Mutations in a minibinder against a plant pentatricopeptide repeat protein

The starting design is an 89-residue helical minibinder, modelled against a pentatricopeptide repeat-containing protein from flowering plants (Mesangiospermae). All structures and outcomes below express a prediction model's view of the interface, and none is a laboratory result.

Target sequence: MRRTLIVMRDRGKNRKPLQRGRVSIEAIQTIQALKRAKKDDNSLKQVFETVFPRLVKLDMIAVLRDLQRQNETHLALQVFDEMRKEYWYKPQVMVYAELITFLADNECFDKAELVFMYMKMENGLEGGVQGFNALLTTFMDFGNVALCMECYELMRKVGCEPDRLTFKILINGLESKGEYGLSVILRQEAEGYFGEDLEFLEEPEEKQSNNWPCWWTRT

Starting binder sequence: MSERERRNEKAGKLRRLLRRLARQGILPENGEGAEEYAEAFRRAQARGSVEEQAETFLESVEELRRRGIDVSPFSEEDLEELKRVLRSR

Here is the predicted structure of the unmutated complex.
């Protein structure tokens, strides 16, 4: 049997920073421990009490990303819940958008809605229009008009100003689904921001616009 | 179903497949191939429409294969489904 890399008491103090594009051996061992434990709540709880907390921030993020790569929806949600307890944790729109989109892409809609509920309850939610636009695209793609409108309301509530892409996603999506009543309301709101000429709604997508998850641009 | 609705549904399916493939392309442990994968995603992302993005991504995967770069992280089933959805009307 190969010797497992049981993490020494305090490796984070003397560790080199995680290099770009690499996952530390500690993160790998944690992922393996989580996967071995995933069907037993007591075993999973023990991993989160004894193994996971020893990871540095970058390793925790790497674990969350790799679980998404492997389509481990349950484990990814559990890791996110534990990361939210960390002293360094700051709620970010893009992190929520990426996780909710991942859950929706795997047809875990109840869990996606649960995470969105947590997002709505956050105090000090940080981030900007890109994260909200990504999430609006996700909800529109899966045909959930109600969640789209709730997401738009959250965007405004936290003081994030909609941009032209925001209204393009909402208006074109609603009209493609026959939701013309809602579309009229949003056209009036867009006129408030950009004037009565809404020609941008008919323009081709700009190359700088990003309909893909933002982590693509960071790999 | 209207033509606009059909186009919107196709675009949504393409976006979902591209996101799945992007997640598969997050290499877990090394920088080998990571720059080539990142370039493939960047080139696709720079395209205007999601249809063009899918075309460019598929071309990039074939180019990586011809160069001998391992593309096994990408699900063959997802690659074939992307091609099928792209060719649908």
């Amino acid at each position: 049997m190969r010797r497992t890399l049981i993490v020494m008491r305090d490796r984070g103090k003397n560790r080199k920073p995680l290099q770009r594009g690499r996952v530390s051996i500690e993160a790998i061992q944690t992922i393996q421990a989580l996967k071995r434990a995933k069907k037993d709540d007591n075993s999973l709880k023990q991993v989160f009490e004894t193994v996971f907390p020893r990871l540095v921030k970058l390793d925790m993020i790497a674990v969350l990303r790799d679980l998404q790569r492997q389509n481990e929806t349950h484990l990814a949600l559990q890791v996110f819940d534990e990361m939210r307890k960390e002293y360094w944790y700051k709620p970010q729109v893009m992190v929520y958008a990426e996780l909710i989109t991942f859950l929706a892409d795997n047809e875990c809609f109840d869990k996606a809605e649960l995470v969105f509920m947590y997002m709505k309850m956050e105090n000090g939610l940080e981030g900007g229009v890109q994260g909200f636009n990504a999430l609006l695209t996700t909800f529109m793609d899966f045909g959930n008009v109600a969640l789209c409108m709730e997401c738009y309301e959250l965007m405004r509530k936290v003081g994030c100003e909609p941009d032209r892409l925001t209204f393009k996603i909402l208006i074109n999506g609603l009209e493609s689904k026959g939701e013309y009543g809602l579309s009229v309301i949003l056209r009036q709101e867009a006129e408030g921001y950009f004037g009565e000429d809404l020609e941008f709604l008919e323009e081709p997508e700009e190359k700088q616009s990003n309909n893909w998850p933002c982590w693509w641009t960071r790999t | 179903m209207s033509e606009r609705e059909r186009r919107n549904e196709k675009a949504g399916k393409l976006r979902r497949l591209l996101r799945r493939l992007a997640r598969q392309g997050i290499l877990p442990e090394n920088g080998e191939g990571a720059e080539e994968y990142a370039e493939a995603f960047r080139r696709a992302q720079a395209r205007g429409s999601v249809e063009e993005q899918a075309e460019t991504f598929l071309e990039s995967v074939e180019e990586l294969r011809r160069r001998g770069i391992d593309v096994s992280p990408f699900s063959e089933e997802d690659l074939e489904e992307l091609k099928r959805v792209l060719r649908s009307r």

Residues belong to the binder unless marked as the target's. Helix 1 lays a row of arginines along the target's helices. R4 forms a salt bridge with target E175, R15 with target D141, R19 with target D105 and D141, and R23 with target D105. R16 hydrogen-bonds to the backbone of target D105, and N8 to target S176. In the following loop, I26 rests on target W215 and N30 makes a backbone hydrogen bond with target G21. L18, together with F41, A44 and Q45 of helix 2 and Q53 of helix 3, surrounds target W212, a loop tryptophan.

Design 1. With G48A, predicted affinity is diminished relative to the starting design. G48, in the loop after helix 2, only grazes target E205, whereas alanine rests against it. The added contact does not explain the decline, though a methyl group may restrict a turn that glycine accommodates easily. The mutation is set aside.

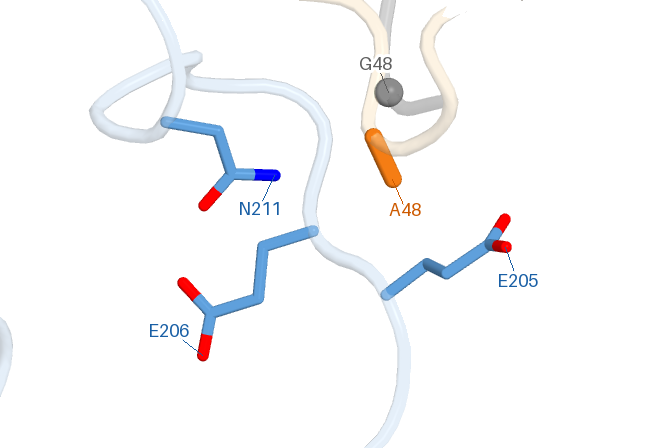
G48A near target E205, E206 and N211, with the old side chain in gray, the new one in orange and target residues in blue. Throughout, dashed lines are the polar contacts of just the one model drawn; only those that persist from model to model count as bonds in the text.

Design 2. Set against the starting design, the L27D variant is predicted to bind better. In the loop after helix 1, L27 brushes target G21, and aspartate instead brushes target R69. The binder repositions, bringing R23 against target Q68 and I26 against target W216, with a backbone hydrogen bond between I26 and target R69. An acid plausibly suits this arginine-rich patch better than a little-used hydrophobic group. L27D is carried forward in what is now the best design so far.

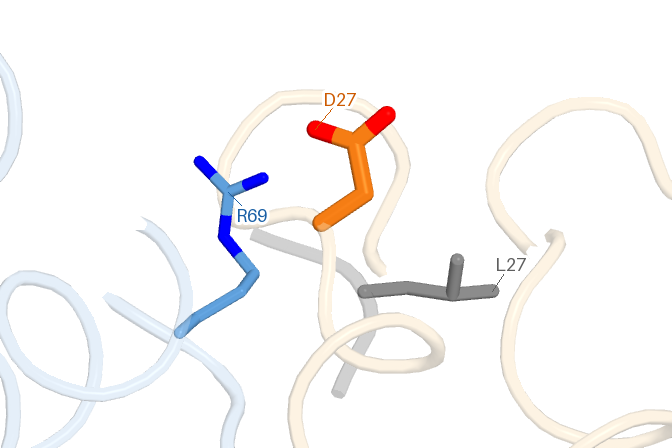
L27D beside target R69.

Design 3. The combined effect of P28D and A34V on predicted binding is neutral. P28 lies against target V23, I28 and D66, of which aspartate keeps only V23. Loop position 34 trades a glancing contact with target W216 for one with target R218. The binder moves and loses the R23 and I26 contacts gained in design 2, so those alone may not explain that improvement. Neither mutation is kept.

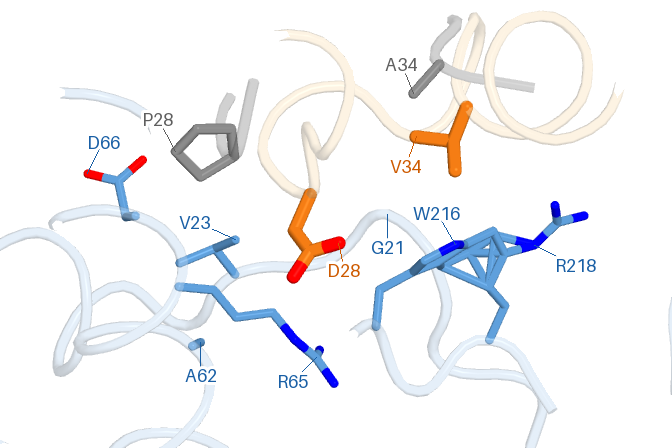
P28D and A34V, with target V23, R65, D66, W216 and R218.

Design 4. With R19Y and Y37L, the modelled grip on the target is far looser than that of the best design so far. R19, in helix 1, ordinarily pairs with target D105 and lies along target T101 and N211, while Y37 of helix 2 meets target W216. The variant cannot be placed reliably on the target. Tyrosine cannot replace the charge at 19, and leucine offers no ring to the tryptophan, so either change could be responsible. Both are dropped.

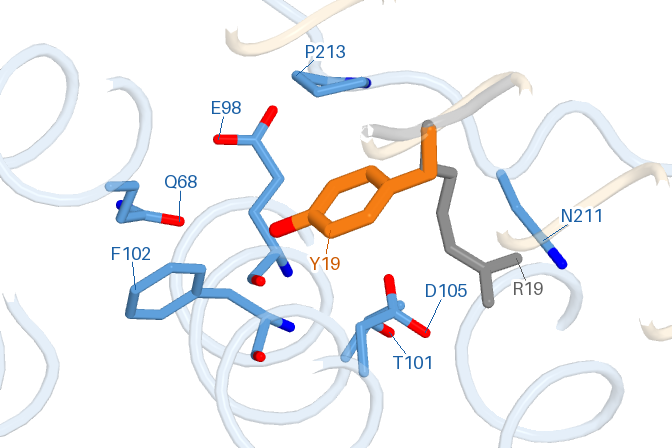
R19Y laid onto the earlier design's pose, near target T101, F102, D105 and N211.

Design 5. When R15Y and R23L are combined, predicted binding gets much worse. R15 normally lies against target T137 and pairs with target D141. R23 pairs with target D105 while resting on target Q68, F102 and W215. No dependable binding arrangement emerges for the variant. Removing both positive charges opposite the target's aspartates is a likely cause, though their shares cannot be separated here. Both arginines stay.

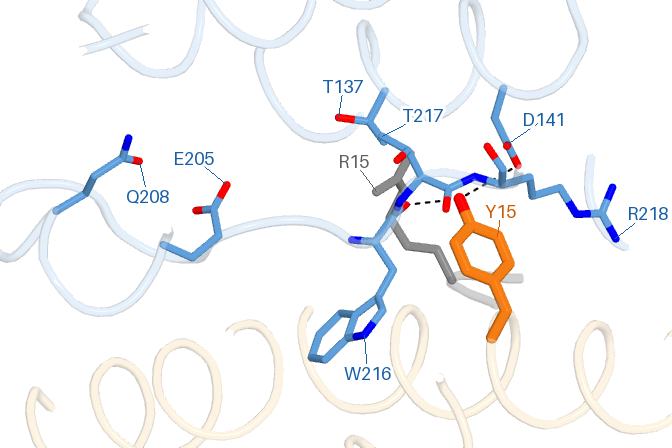
R15Y, with target T137, D141, E205 and Q208.

Design 6. With E32H, predicted affinity is retained at about the level of the best design so far. The loop glutamate only skims target K16, and histidine finds no consistent partner. The negative charge here seems to contribute little, and the mutation is not adopted.

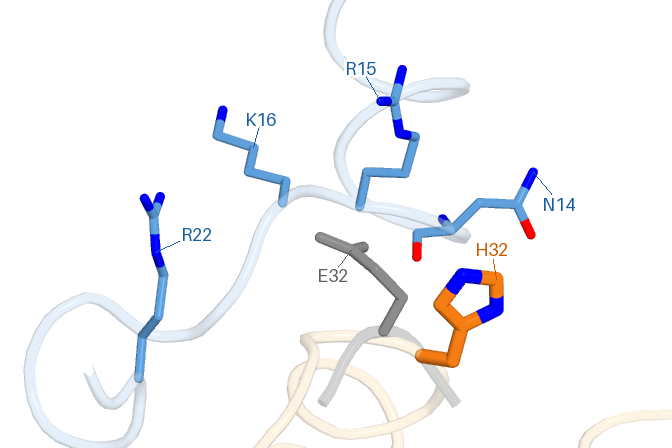
E32H near target N14, R15, K16 and R22.

Design 7. Set against the best design so far, the R4H and I26R variant is essentially indistinguishable in predicted binding. H4, near the start of helix 1, still touches target S176 but loses the salt bridge to target E175. R26 gives up the contact with target W216 and the backbone bond to target R69, settling against the like-charged target R65. P28 gains contact with target R69. The contacts do not explain why these apparent costs are tolerated. Neither mutation is kept.

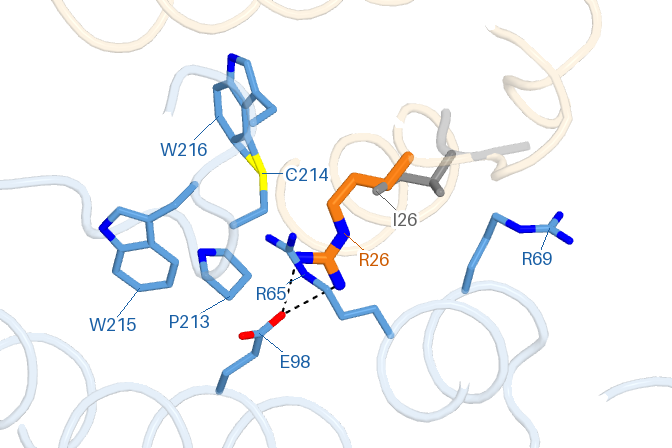
I26R among target R65, R69, W215 and W216.

Design 8. The effect of R15Q and E29Q on predicted binding is strongly negative. Q15 leaves target T137 and D141 for target N210. Loop residue E29 rests on target I28 and hydrogen-bonds to target Q32, whereas Q29 only brushes target V23 and I28. In the altered pose, R19 picks up target D141 and N210, but R4, N8 and R16 lose their polar bonds to target E175, S176 and D105, respectively. This suggests that helix 1 has slipped, although neither mutation is isolated. Both are dropped.

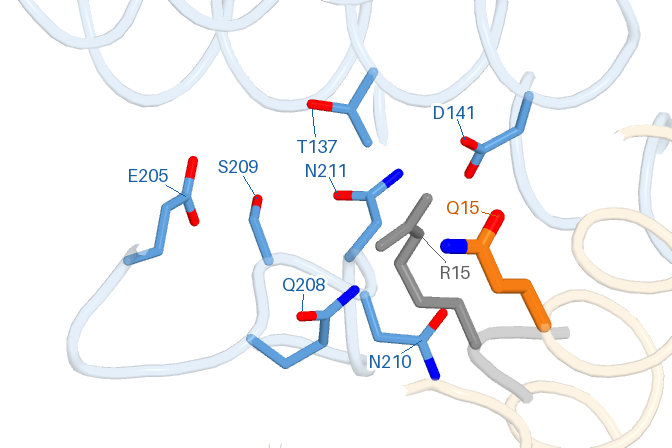
R15Q, with target T137, D141, N210 and N211.

Design 9. With L18Y and G31Y, the predicted grip is looser than before. L18 in helix 1 lies against target W212, but tyrosine there holds no lasting contact. In the loop, G31 grazes target Q19, while Y31 leans on target Q19 and R22. The binder shifts, and I26 loses its backbone bond to target R69. The larger ring at 18 may fit poorly beside the tryptophan, or the loop may need its glycine. Neither mutation is kept.

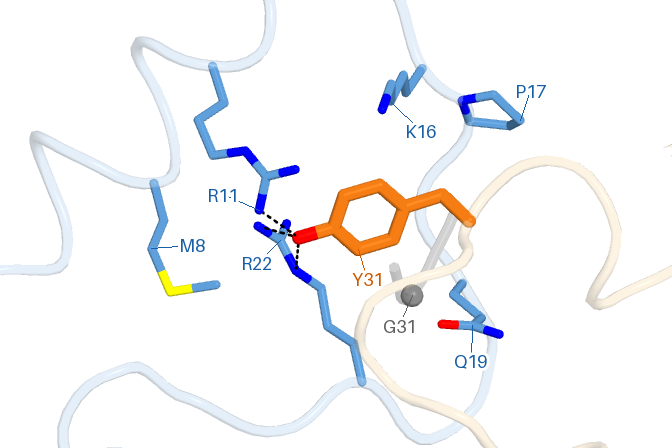
G31Y near target K16, P17, Q19 and R22.

Design 10. In the case of I26L, predicted binding gets much worse. Leucine keeps target W216 and adds target W215, but the backbone bond to target R69 is gone. As the binder moves, Q45 reaches target W216 and P28 leaves target V23 and D66. Arginine at 26 also loses that backbone bond and is tolerated alongside R4H, so neither the bond nor a strict need for isoleucine explains the result. Leucine may instead draw the loop into a poorer position. I26 stays.

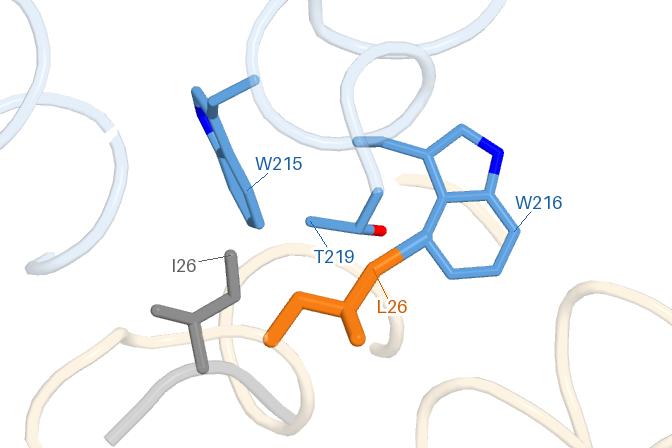
I26L beside target W215, W216 and T219, with the old binder laid onto the new pose.

Design 11. With R15K and F41M, predicted affinity is greatly diminished versus the best design so far. Lysine keeps the salt bridge to target D141 but leaves target T137 for target N210 and the backbone of target S209. M41 in helix 2 touches target W212 and W216, as phenylalanine does. The binder reorients much as in design 8: R4, N8 and R16 lose their polar bonds, while R19 gains target N210. R20 also bonds to target N71. The resemblance points toward position 15 without clearing F41M. Both are dropped.

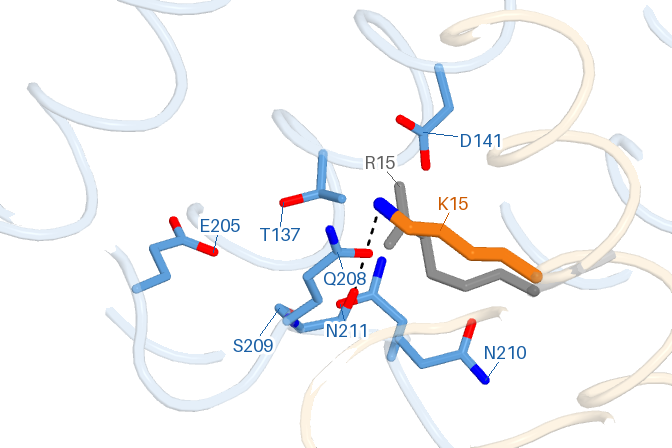
R15K, with target T137, D141, S209 and N210.

Design 12. Set against the best design so far, the N8R and G48A variant is superior in predicted binding. R8 preserves the hydrogen bond from helix 1 to target S176, and its longer side chain also lies over target G173. G48 only skirts target E206 and Q208, whereas A48 forms a backbone-to-backbone hydrogen bond with target Q208. R19, P28 and S49 gain contacts with target P213, R69 and E206, respectively. G48A alone is unfavorable in design 1, but that binder lacks L27D, so the credit cannot be assigned to N8R alone. Both mutations are carried forward.

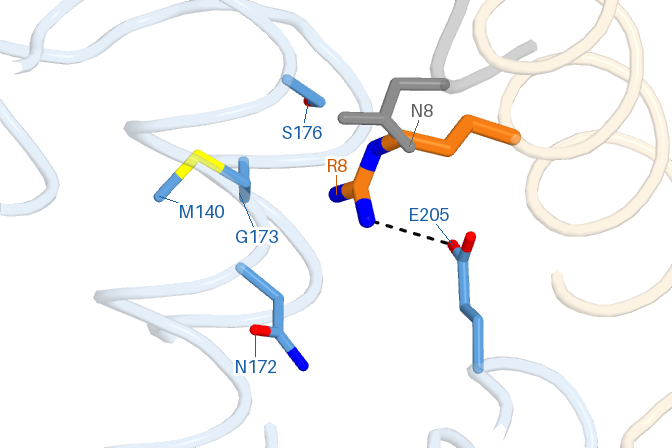
N8R near target M140, N172, G173 and S176.

Design 13. The effect of R15K alone on predicted binding is strongly negative. Lysine again pairs with target D141 and exchanges target T137 for N210. The binder shifts, and new hydrogen bonds from R19 and R20 to target N210 and N106 come at the expense of R16's bond to target D105 and the contacts of P28 and S49 with target V23 and E206. Positive charge is apparently not enough. Arginine's reach and flat guanidinium group may hold helix 1 in register, which would fit the tyrosine and glutamine variants too. R15 stays.

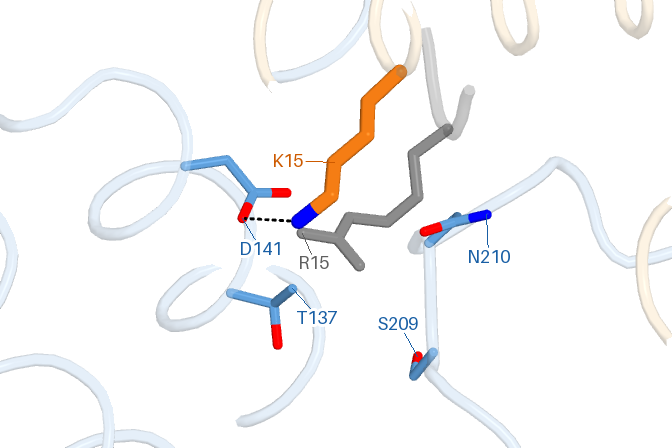
R15K, with target T137, D141, S209 and N210.

Design 14. With D70H, the modelled grip is looser than before. Neither aspartate nor histidine at this loop position makes a persistent contact with the target, so the interface offers no explanation. An effect on the binder's own fold or charge is possible. D70 stays.

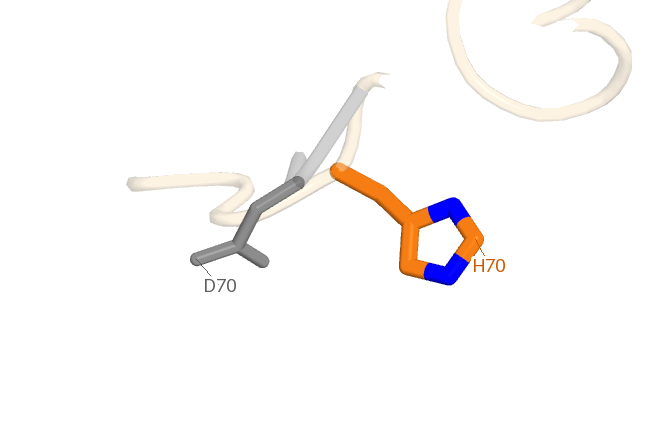
D70H, with the old binder laid onto the new pose and no target residue near enough to draw.

Design 15. When it comes to R23Q, predicted binding gets far worse. R23, late in helix 1, pairs with target D105 while lying against target F102 and W215, and with glutamine the model finds no convincing placement. Arginine can serve both an acid and nearby aromatic rings, which the shorter, neutral glutamine presumably cannot, nor the leucine of design 5. R23 stays.

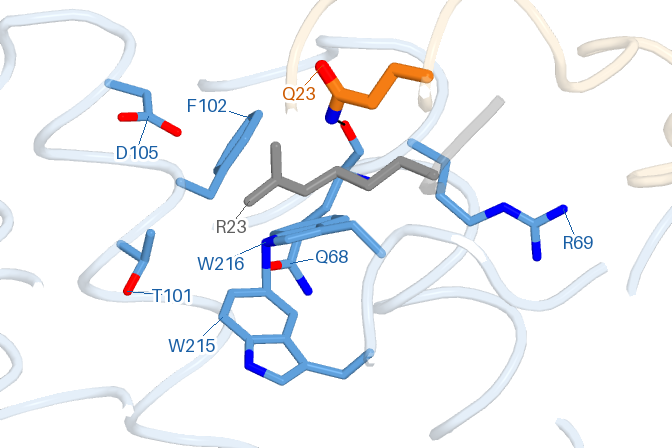
R23Q among target Q68, F102, D105 and W215.

Design 16. With G33L, predicted affinity is about the same as that of the best design so far. Neither glycine nor leucine at this loop position engages the target consistently. The binder resettles, with A22 gaining target W216 while P28 and S49 lose target R69 and E206, changes that may roughly cancel. The mutation is not adopted.

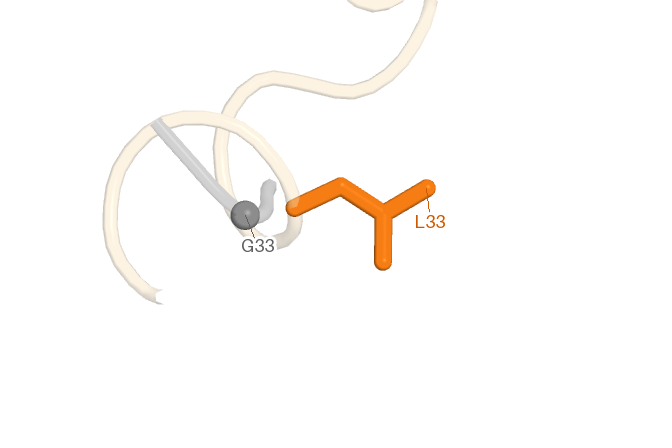
G33L, with no target residue near enough to draw.

Design 17. Set against the best design so far, the G33P and A46S variant is predicted to bind better. Neither original residue has a regular target partner. P33 now rests on target W216, and S46 in helix 2 makes a backbone hydrogen bond with target K207. In the adjusted pose, R19 and A22 meet target W212 and R20 bonds to target N106, while I26's backbone bond and P28's contact with target R69 lapse, as does S49's with target E206. Proline may stiffen the loop and fit the tryptophan ring in a way leucine does not, but serine could equally contribute. Both mutations are carried forward.

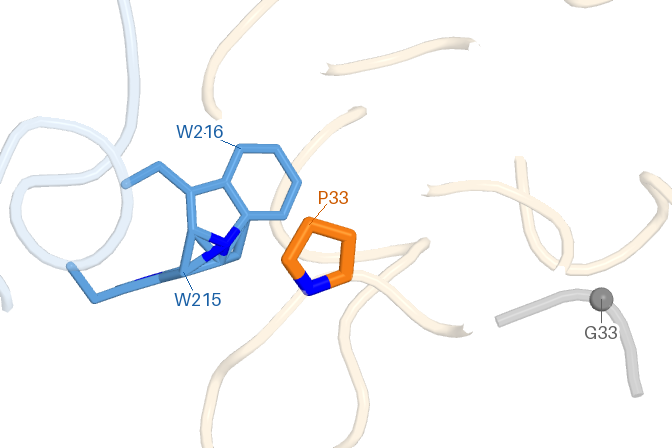
G33P beside target W215 and W216, with the old binder laid onto the new pose.

Design 17 is the best overall, carrying N8R, L27D, G33P, A46S and G48A. It is predicted to bind far better than the starting design, and its interface is modelled with confidence.

Final binder sequence: MSERERRREKAGKLRRLLRRLARQGIDPENGEPAEEYAEAFRRAQSRASVEEQAETFLESVEELRRRGIDVSPFSEEDLEELKRVLRSR

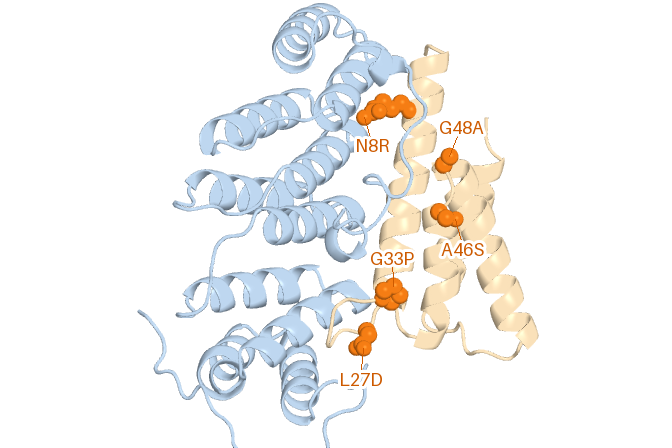
The final complex, with the target in pale blue, the binder in pale orange and side chains that differ from the start as orange spheres.

For this target, the predictions favor an arginine-rich helix facing its acidic residues. The clearest needs are R15, against target T137 and D141, and R23, against target F102 and D105. R19 also pairs with target D105, though it is never changed alone. R4's salt bridge to target E175 appears more negotiable, and R8, over target M140 and G173, belongs to a favorable pair of mutations.

The predictions also favor mostly nonpolar cover for the target's loop tryptophans: L18, A22, F41 and A44 around target W212, I26 on target W215 and W216, and P33 on target W216. Aspartate is preferred to leucine at 27, which ends up hydrogen-bonded to the backbone of target G21. The changes to avoid are those that take arginine from 15 or 23, put leucine at 26 or histidine at 70, and, less certainly, put tyrosine at 18, 19 or 31. Even conservative substitutions such as R15K and I26L can move the binder and sharply weaken predicted binding.